Biochemist: The target is a clan AA aspartic protease: MGHTIVDIEISDMNGKHSEKVKALVDTGATLTTLPKQLADKLGIEPIRTEYVRTGAGIVKLDRGRAYIKLCGKEDAFSVWISDFIDKVLLGVVVLQSLGFEVDPTTEKLKPVPLLLY

The starting binder is a nanobody: EVQLLESGGGLVQAGDSLRLSCAASGRIPSNYLMGWFRQAPGKEREFVAAIRWSRGITYYADSVKGRFTISRDNAKNTVYLQMNSLKPEDTAIYYCAAFSAVNLLSFSPNSEDNYWGQGTQVTVSS

Co-folded model of the target and the binder:
Amino acid sequence: MGHTIVDIEISDMNGKHSEKVKALVDTGATLTTLPKQLADKLGIEPIRTEYVRTGAGIVKLDRGRAYIKLCGKEDAFSVWISDFIDKVLLGVVVLQSLGFEVDPTTEKLKPVPLLLY
Amino acid sequence: EVQLLESGGGLVQAGDSLRLSCAASGRIPSNYLMGWFRQAPGKEREFVAAIRWSRGITYYADSVKGRFTISRDNAKNTVYLQMNSLKPEDTAIYYCAAFSAVNLLSFSPNSEDNYWGQGTQVTVSS
């Protein structure tokens, strides 16, 4: 799971700045997490700070919003912002909302139908 | 594979200082952090401070900034937490940890790549 790397484009909510980056898929995380340095470059400002329960314990993270484009599909998402990381961690909300899942045998993304369930 | 051994806890008065140590018994990957979490009675474990092993970049919880300082001694494979101006709310079991930032931010608690010490009690009386 931690070896799935995908190309994405991240933009601020006004569309003024965008970056194409590689992201590590992290199906253990609900929201996508951006490095603080990338968020600053794109002008993605924190809306609020929140305490997040992780497997290791409670951690403080900033919350923002960004457009994320993956494999030709795009939408706006809530994101966490952290100065701990230097790579984008792509969370499960983006995958499910854009209709993707990780294939555990190939460690690549595969499309899935967005069906009523 | 990596074992972490904490020391330096104890009972002190408000305003006092303590220094915690955490010695690692194996090789810490260069992209890992070492640091401290704490758990007070009736509360969940929370982040305190960490240092990036290879580059020495430090991170602190807001509640301890300006009072606590994390440092490392690579020759001894050890991190230190200098705790100054201690308050009763700093009372907790302090756990040393070695981890990657990805594993810290993951909600999976069972990562084999995270290492924890047994904890050392710090008690700050008023």

Where do they meet?

Structural biologist: Numbering each chain sequentially, the site includes the target's Val52–Leu61 stretch, its Asp26–Thr30 loop and a patch around its Phe84. The nanobody contributes CDR3, CDR2 and framework residues, plus one from CDR1. Every structure and outcome here is computed, not measured.

Biochemist: With R52Y, Y59F, F107Y and S108P, how does the variant compare with the starting parent sequence?

Structural biologist: It is predicted to bind far worse. In the parent, CDR2's Arg52 and Tyr59 hold target Phe84, while CDR3's Phe107 lies against target Gly28, Ala29, Val52, Arg53 and Trp80. No reliable pose emerges, so the new contacts are unknown.

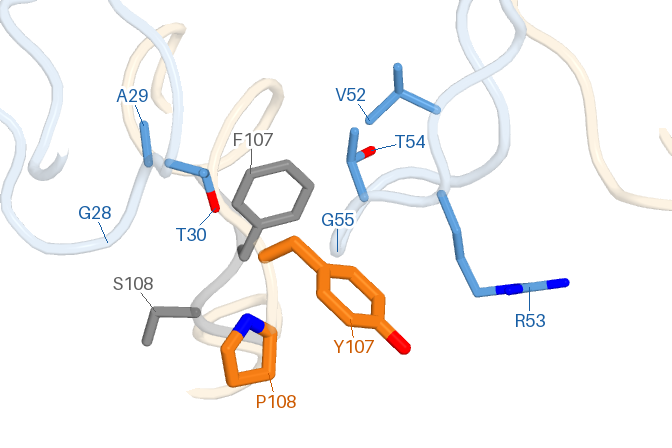
F107Y and S108P near target Gly28 and Arg53, with old side chains gray, new ones orange and target residues blue. Only one of the repeated predictions is pictured each time, with dashes for its possible hydrogen bonds; the text goes by what most predictions agree on, which may be fewer bonds.

Biochemist: What happens if we go with L33I, R52M, V102A and F107V?

Structural biologist: Predicted binding weakens, and the pose is uncertain. Methionine lacks the group with which Arg52 probably hydrogen-bonds to target Phe84's backbone, but any of the four could be responsible.

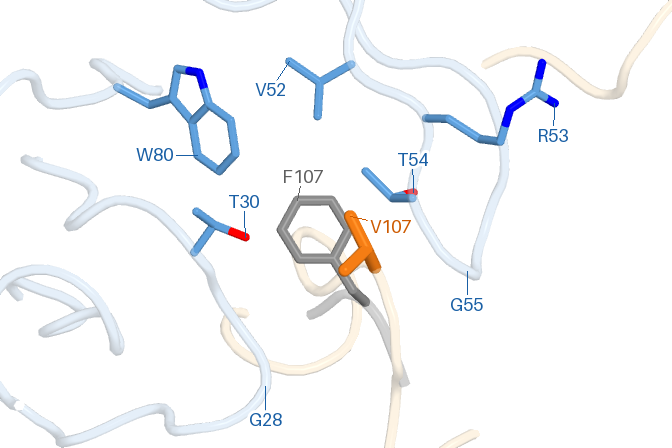
F107V near target Gly28, Val52 and Trp80.

Biochemist: What consequence do Y59R, A101Y, L105A and F107M have?

Structural biologist: Binding is expected to become much weaker. The parent's Ala101 sits against target Phe84 and Ile85, where tyrosine may not fit, though no dependable pose confirms that.

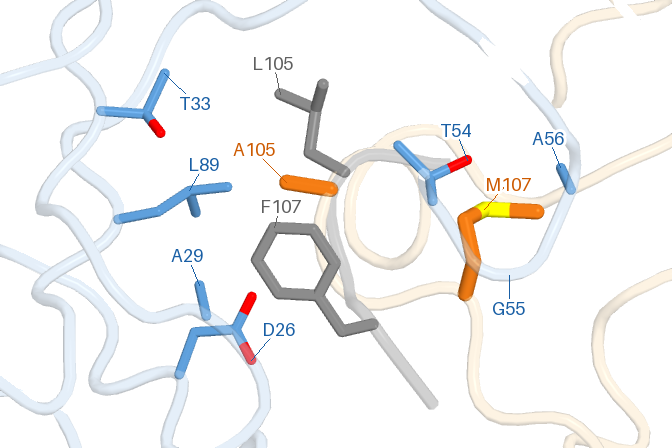
F107M and L105A laid onto the parent's pose, near target Ala29, Thr33 and Leu89.

Biochemist: Briefly, how do L33Y and Y59I change binding?

Structural biologist: They leave predicted binding about as is. Ile59 covers target Asp83 and Phe84 as tyrosine did. In CDR1, Tyr33 keeps leucine's contact with that Phe84 and adds a hydrogen bond to its backbone, while the binder's Arg52 loses one, perhaps an even trade. The parent sequence stays.

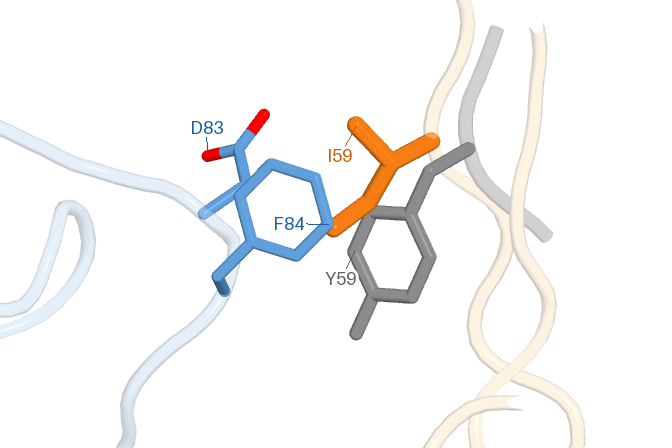
Y59I beside target Asp83 and Phe84.

Biochemist: Is binding preserved, improved or reduced following A101L and L104S?

Structural biologist: Reduced, by prediction. CDR3's Leu104 rests on target Val59 and Phe84, and small, polar serine would presumably cover them poorly. Without a trustworthy pose, the mutations can't be separated.

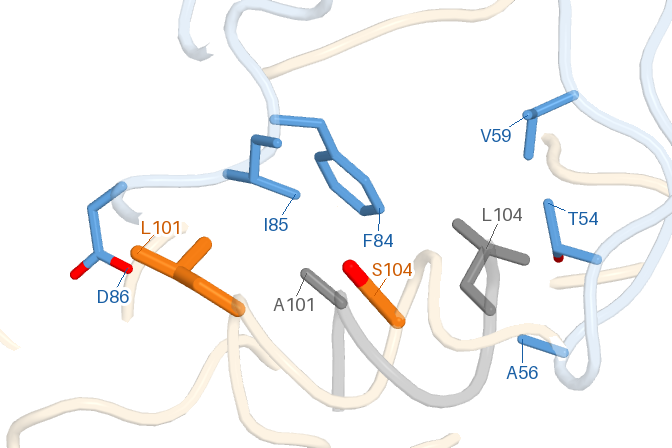
L104S and A101L near target Val59, Phe84 and Ile85.

Biochemist: Would Y59W with A101L make the binder worse or better?

Structural biologist: Worse, the predictions say. Both enlarge side chains already touching target Phe84, so crowding is plausible, although the pose is unresolved.

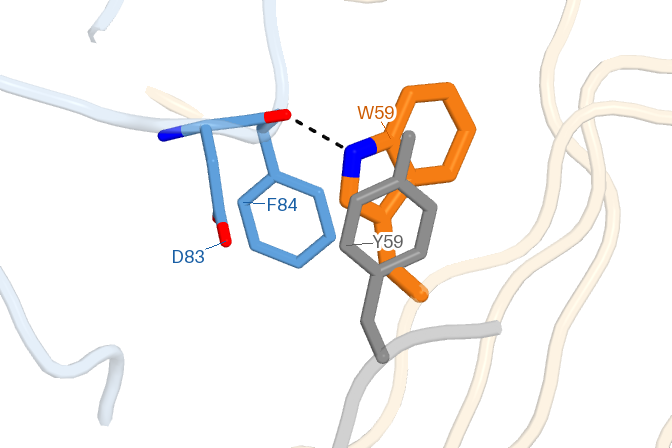
Y59W beside target Asp83 and Phe84.

Biochemist: How does a variant with Y59K, L105Y, S106D and S108T compare?

Structural biologist: Its computed binding is far worse, with no settled pose. Leu105 normally nestles against target Leu61, Ile85 and Leu89, where tyrosine may be too large. Ser106 grazes target Asp26, which could repel an aspartate.

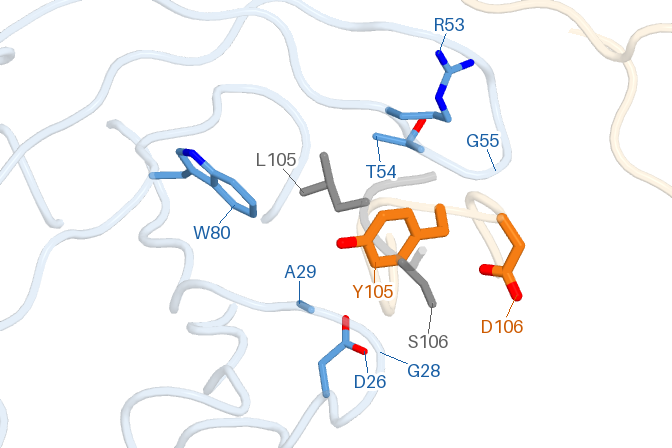
L105Y and S106D near target Asp26, Gly28 and Thr54.

Biochemist: What happens with L33N and F107H?

Structural biologist: Predicted binding gets weaker. Both make hydrophobic contacts more polar, including Leu33's with target Phe84, but the model can't place this variant firmly enough to say which matters.

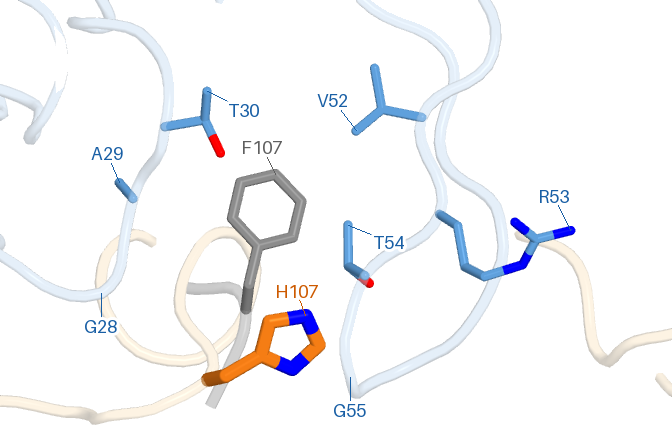
F107H near target Gly28, Val52 and Arg53.

Biochemist: What is the effect of Y59F and L104Q?

Structural biologist: Binding is modelled as weaker, and the pose is doubtful. Position 59 loses only a hydroxyl, whereas glutamine brings a polar amide to target Val59 and Phe84. I suspect the latter, though it isn't isolated.

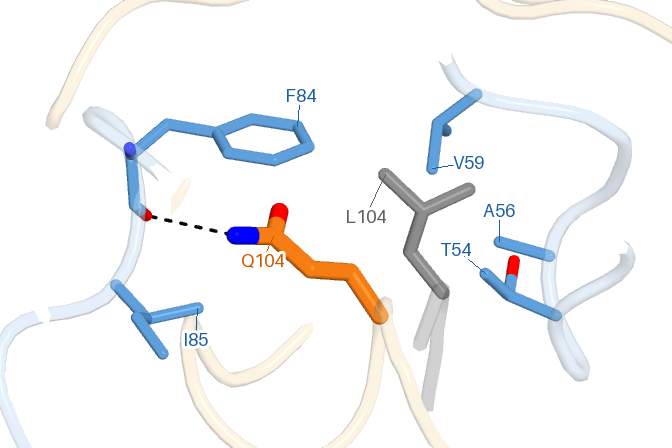
L104Q near target Val59 and Phe84.

Biochemist: What do V102Q and P109T do?

Structural biologist: They leave expected binding roughly unchanged. Gln102 touches target Leu24 and Leu89 just as valine did, while Thr109 gives up proline's contact with target Gly55. Both CDR3 positions seem somewhat tolerant, and the parent sequence remains.

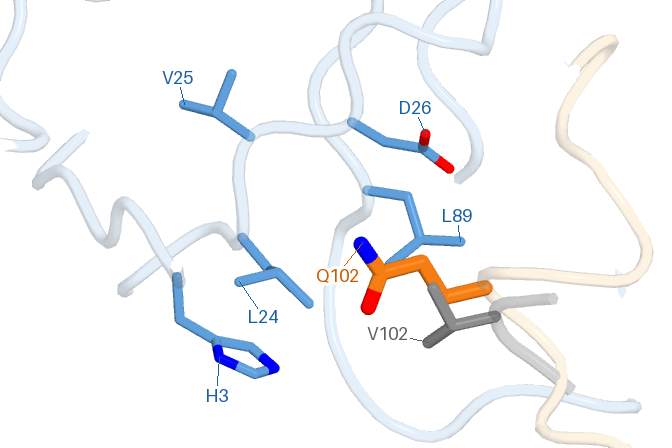
V102Q beside target Leu24 and Leu89.

Biochemist: Do Y59M and F107W preserve, improve or reduce binding?

Structural biologist: They reduce it sharply in the prediction. Tryptophan may overfill Phe107's space by target Val52 and Trp80, and methionine removes a ring from target Phe84, but there is no convincing pose to check.

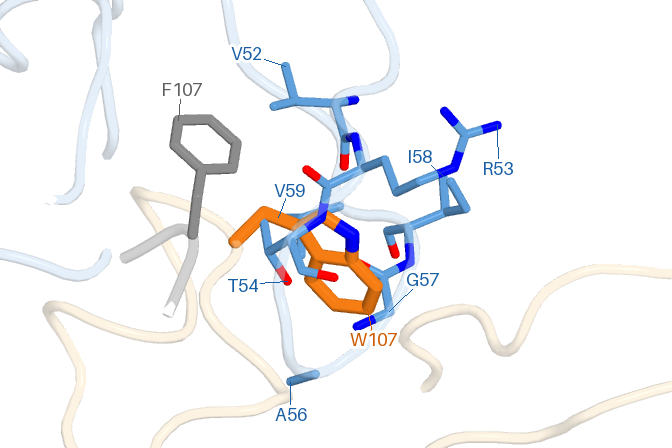
F107W laid onto the parent's pose, near target Val52, Arg53 and Thr54.

Biochemist: Would A101G with L105V be worse or better?

Structural biologist: Better, as computed. Gly101 only brushes target Phe84 and Ile85, where alanine made firmer contact. Val105 trades leucine's contacts with target Leu61, Ile85 and Leu89 for Phe84, and the binder's Ser106 gains a hydrogen bond to target Asp26. Smaller residues may let CDR3 settle differently. This becomes the parent sequence.

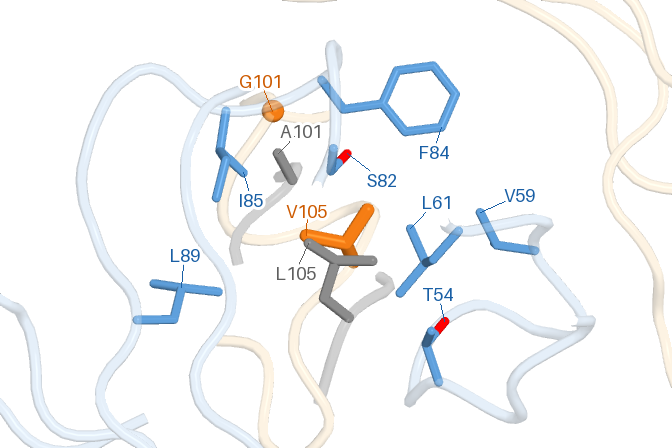
L105V and A101G near target Leu61, Phe84 and Ile85.

Biochemist: How does adding G101W and L104I compare with that parent?

Structural biologist: It is predicted to bind far worse, with no clear pose. Tryptophan puts great bulk where glycine skims target Phe84 and Ile85, and isoleucine reshapes Leu104's contact with the same Phe84. Either could disturb the fit.

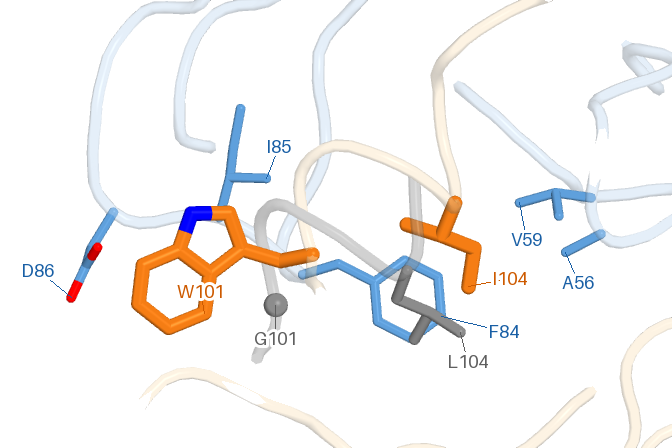
L104I and G101W near target Phe84 and Ile85.

Biochemist: What if we go with R52N, G101A, F107S and S108N?

Structural biologist: Expected binding drops steeply, and the pose is unreliable. Asparagine may be too short to replace Arg52's hydrogen bonds to the backbone of target Asp83 and Phe84, and serine offers little of Phe107's surface.

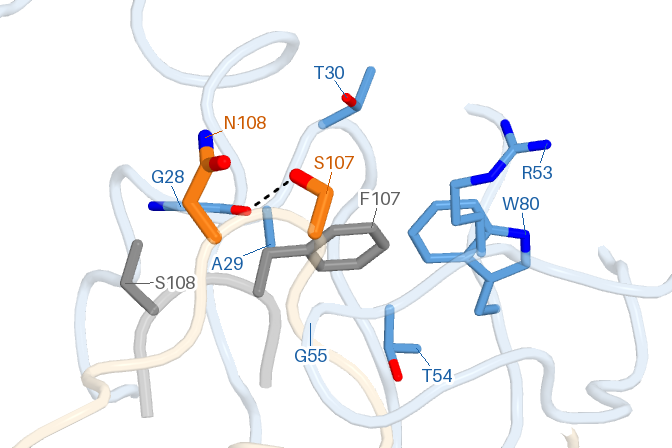
F107S and S108N near target Gly28, Thr30 and Trp80.

Biochemist: What follows from F99L, S106R, F107D and N110P?

Structural biologist: Predicted binding becomes much stronger. Arg106 turns serine's hydrogen bond with target Asp26 into a salt bridge and lies along target Gly28 and Ala29. Asp107 gives up the ring's contacts with target Val52 and Arg53 but hydrogen-bonds to target Gly28 and Thr30, still touching Trp80. Pro110 takes over target Gly55 from Pro109, while Leu99 loosens phenylalanine's contact with target Ala56.

Polar partners seem to suit the target's Asp26 loop, though no mutation earns sole credit. All four carry into the new parent sequence.

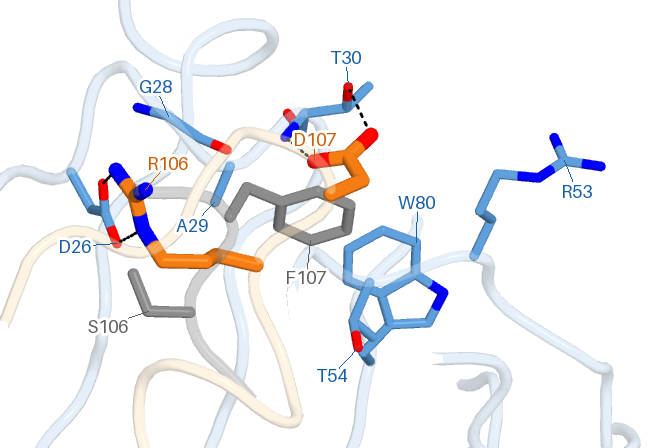
F107D and S106R near target Asp26, Gly28 and Thr30.

Biochemist: How do Y59G and N103F change things?

Structural biologist: They erode modelled binding badly. Tyr59 covers target Asp83 and Phe84 and hydrogen-bonds to the former's backbone; glycine scarcely reaches either. Phe103 keeps asparagine's backbone hydrogen bond to target Thr54, but the binder's Val105 loses target Phe84. The missing tyrosine is a plausible cause.

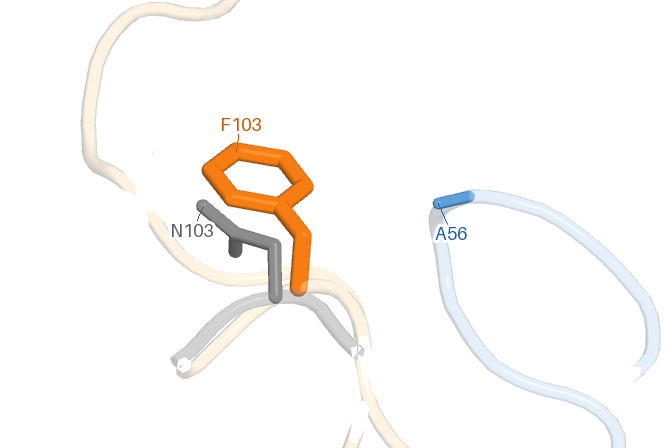
N103F near target Ala56.

Biochemist: Is binding preserved, improved or reduced with L99Q and L104N?

Structural biologist: Greatly reduced, by prediction, and no firm pose results. Leu99 only grazes target Ala56, so I suspect the polar replacement of Leu104 against target Phe84.

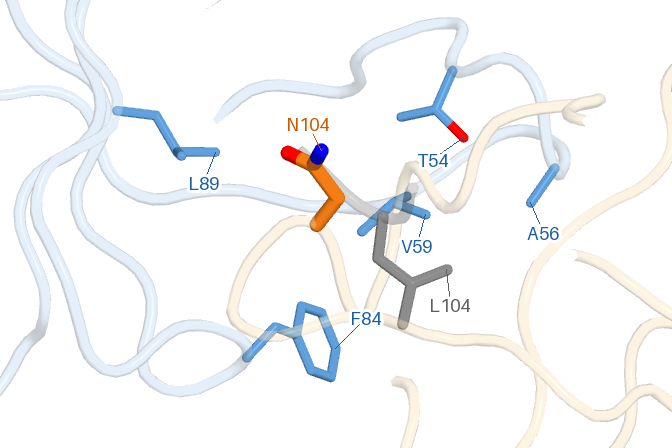
L104N laid onto the parent's pose, near target Val59 and Phe84.

Biochemist: Would R52G, V102Y, L104E and R106H make it worse or better?

Structural biologist: Far worse, as modelled, with the pose undetermined. Glycine removes Arg52's side chain, glutamate puts charge beside target Phe84, and mostly neutral histidine is unlikely to keep the salt bridge to target Asp26.

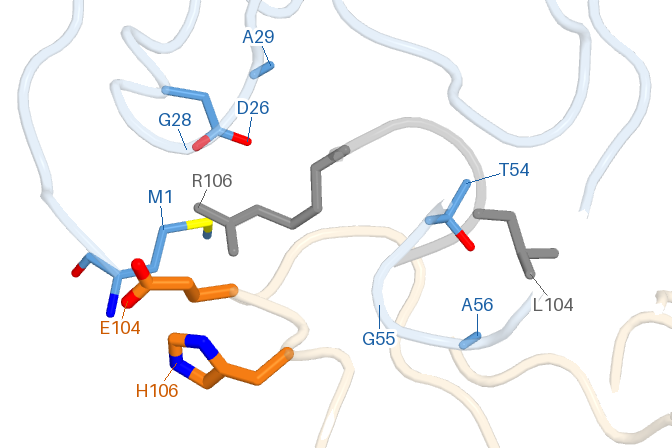
R106H and L104E laid onto the parent's pose, near target Asp26, Gly28 and Thr54.

Biochemist: Which design comes out best overall?

Structural biologist: The one carrying F99L, A101G, L105V, S106R, F107D and N110P: EVQLLESGGGLVQAGDSLRLSCAASGRIPSNYLMGWFRQAPGKEREFVAAIRWSRGITYYADSVKGRFTISRDNAKNTVYLQMNSLKPEDTAIYYCAALSGVNLVRDSPPSEDNYWGQGTQVTVSS

It is predicted to bind far better than the start, with moderate confidence in its interface.

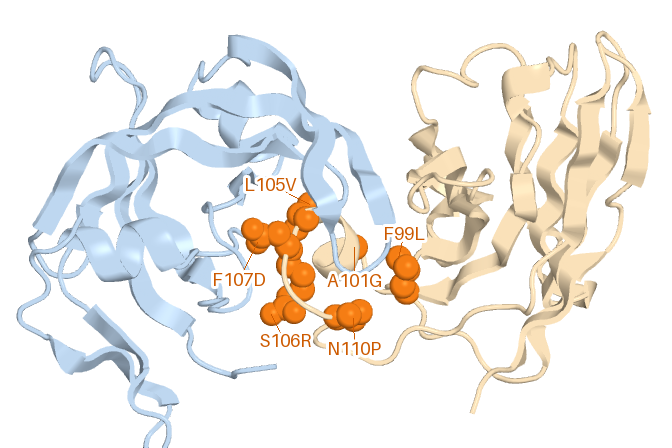
The final complex, with the target pale blue, the binder pale orange and side chains that differ from the start as orange spheres.

Biochemist: So what does this target want from a binder?

Structural biologist: Around target Phe84, the predictions favor leucine at binder position 104, compact glycine and valine at 101 and 105, a substantial side chain such as tyrosine at 59, and arginine at 52 to reach the target's backbone. At the target's Asp26–Thr30 loop, they favor positively charged Arg106 with hydrogen-bonding Asp107.

The framework contacts, never varied, also carry the modelled interface: Glu44 and Asp62 form salt bridges with target Arg53 and Lys60, while Arg45 and Phe47 make backbone hydrogen bonds with target Ile58.

The predictions argue against bulk at 101, polar residues at 104 and stripping the side chains from 52 or 59. Since every variant combines mutations, each of these preferences is an inference.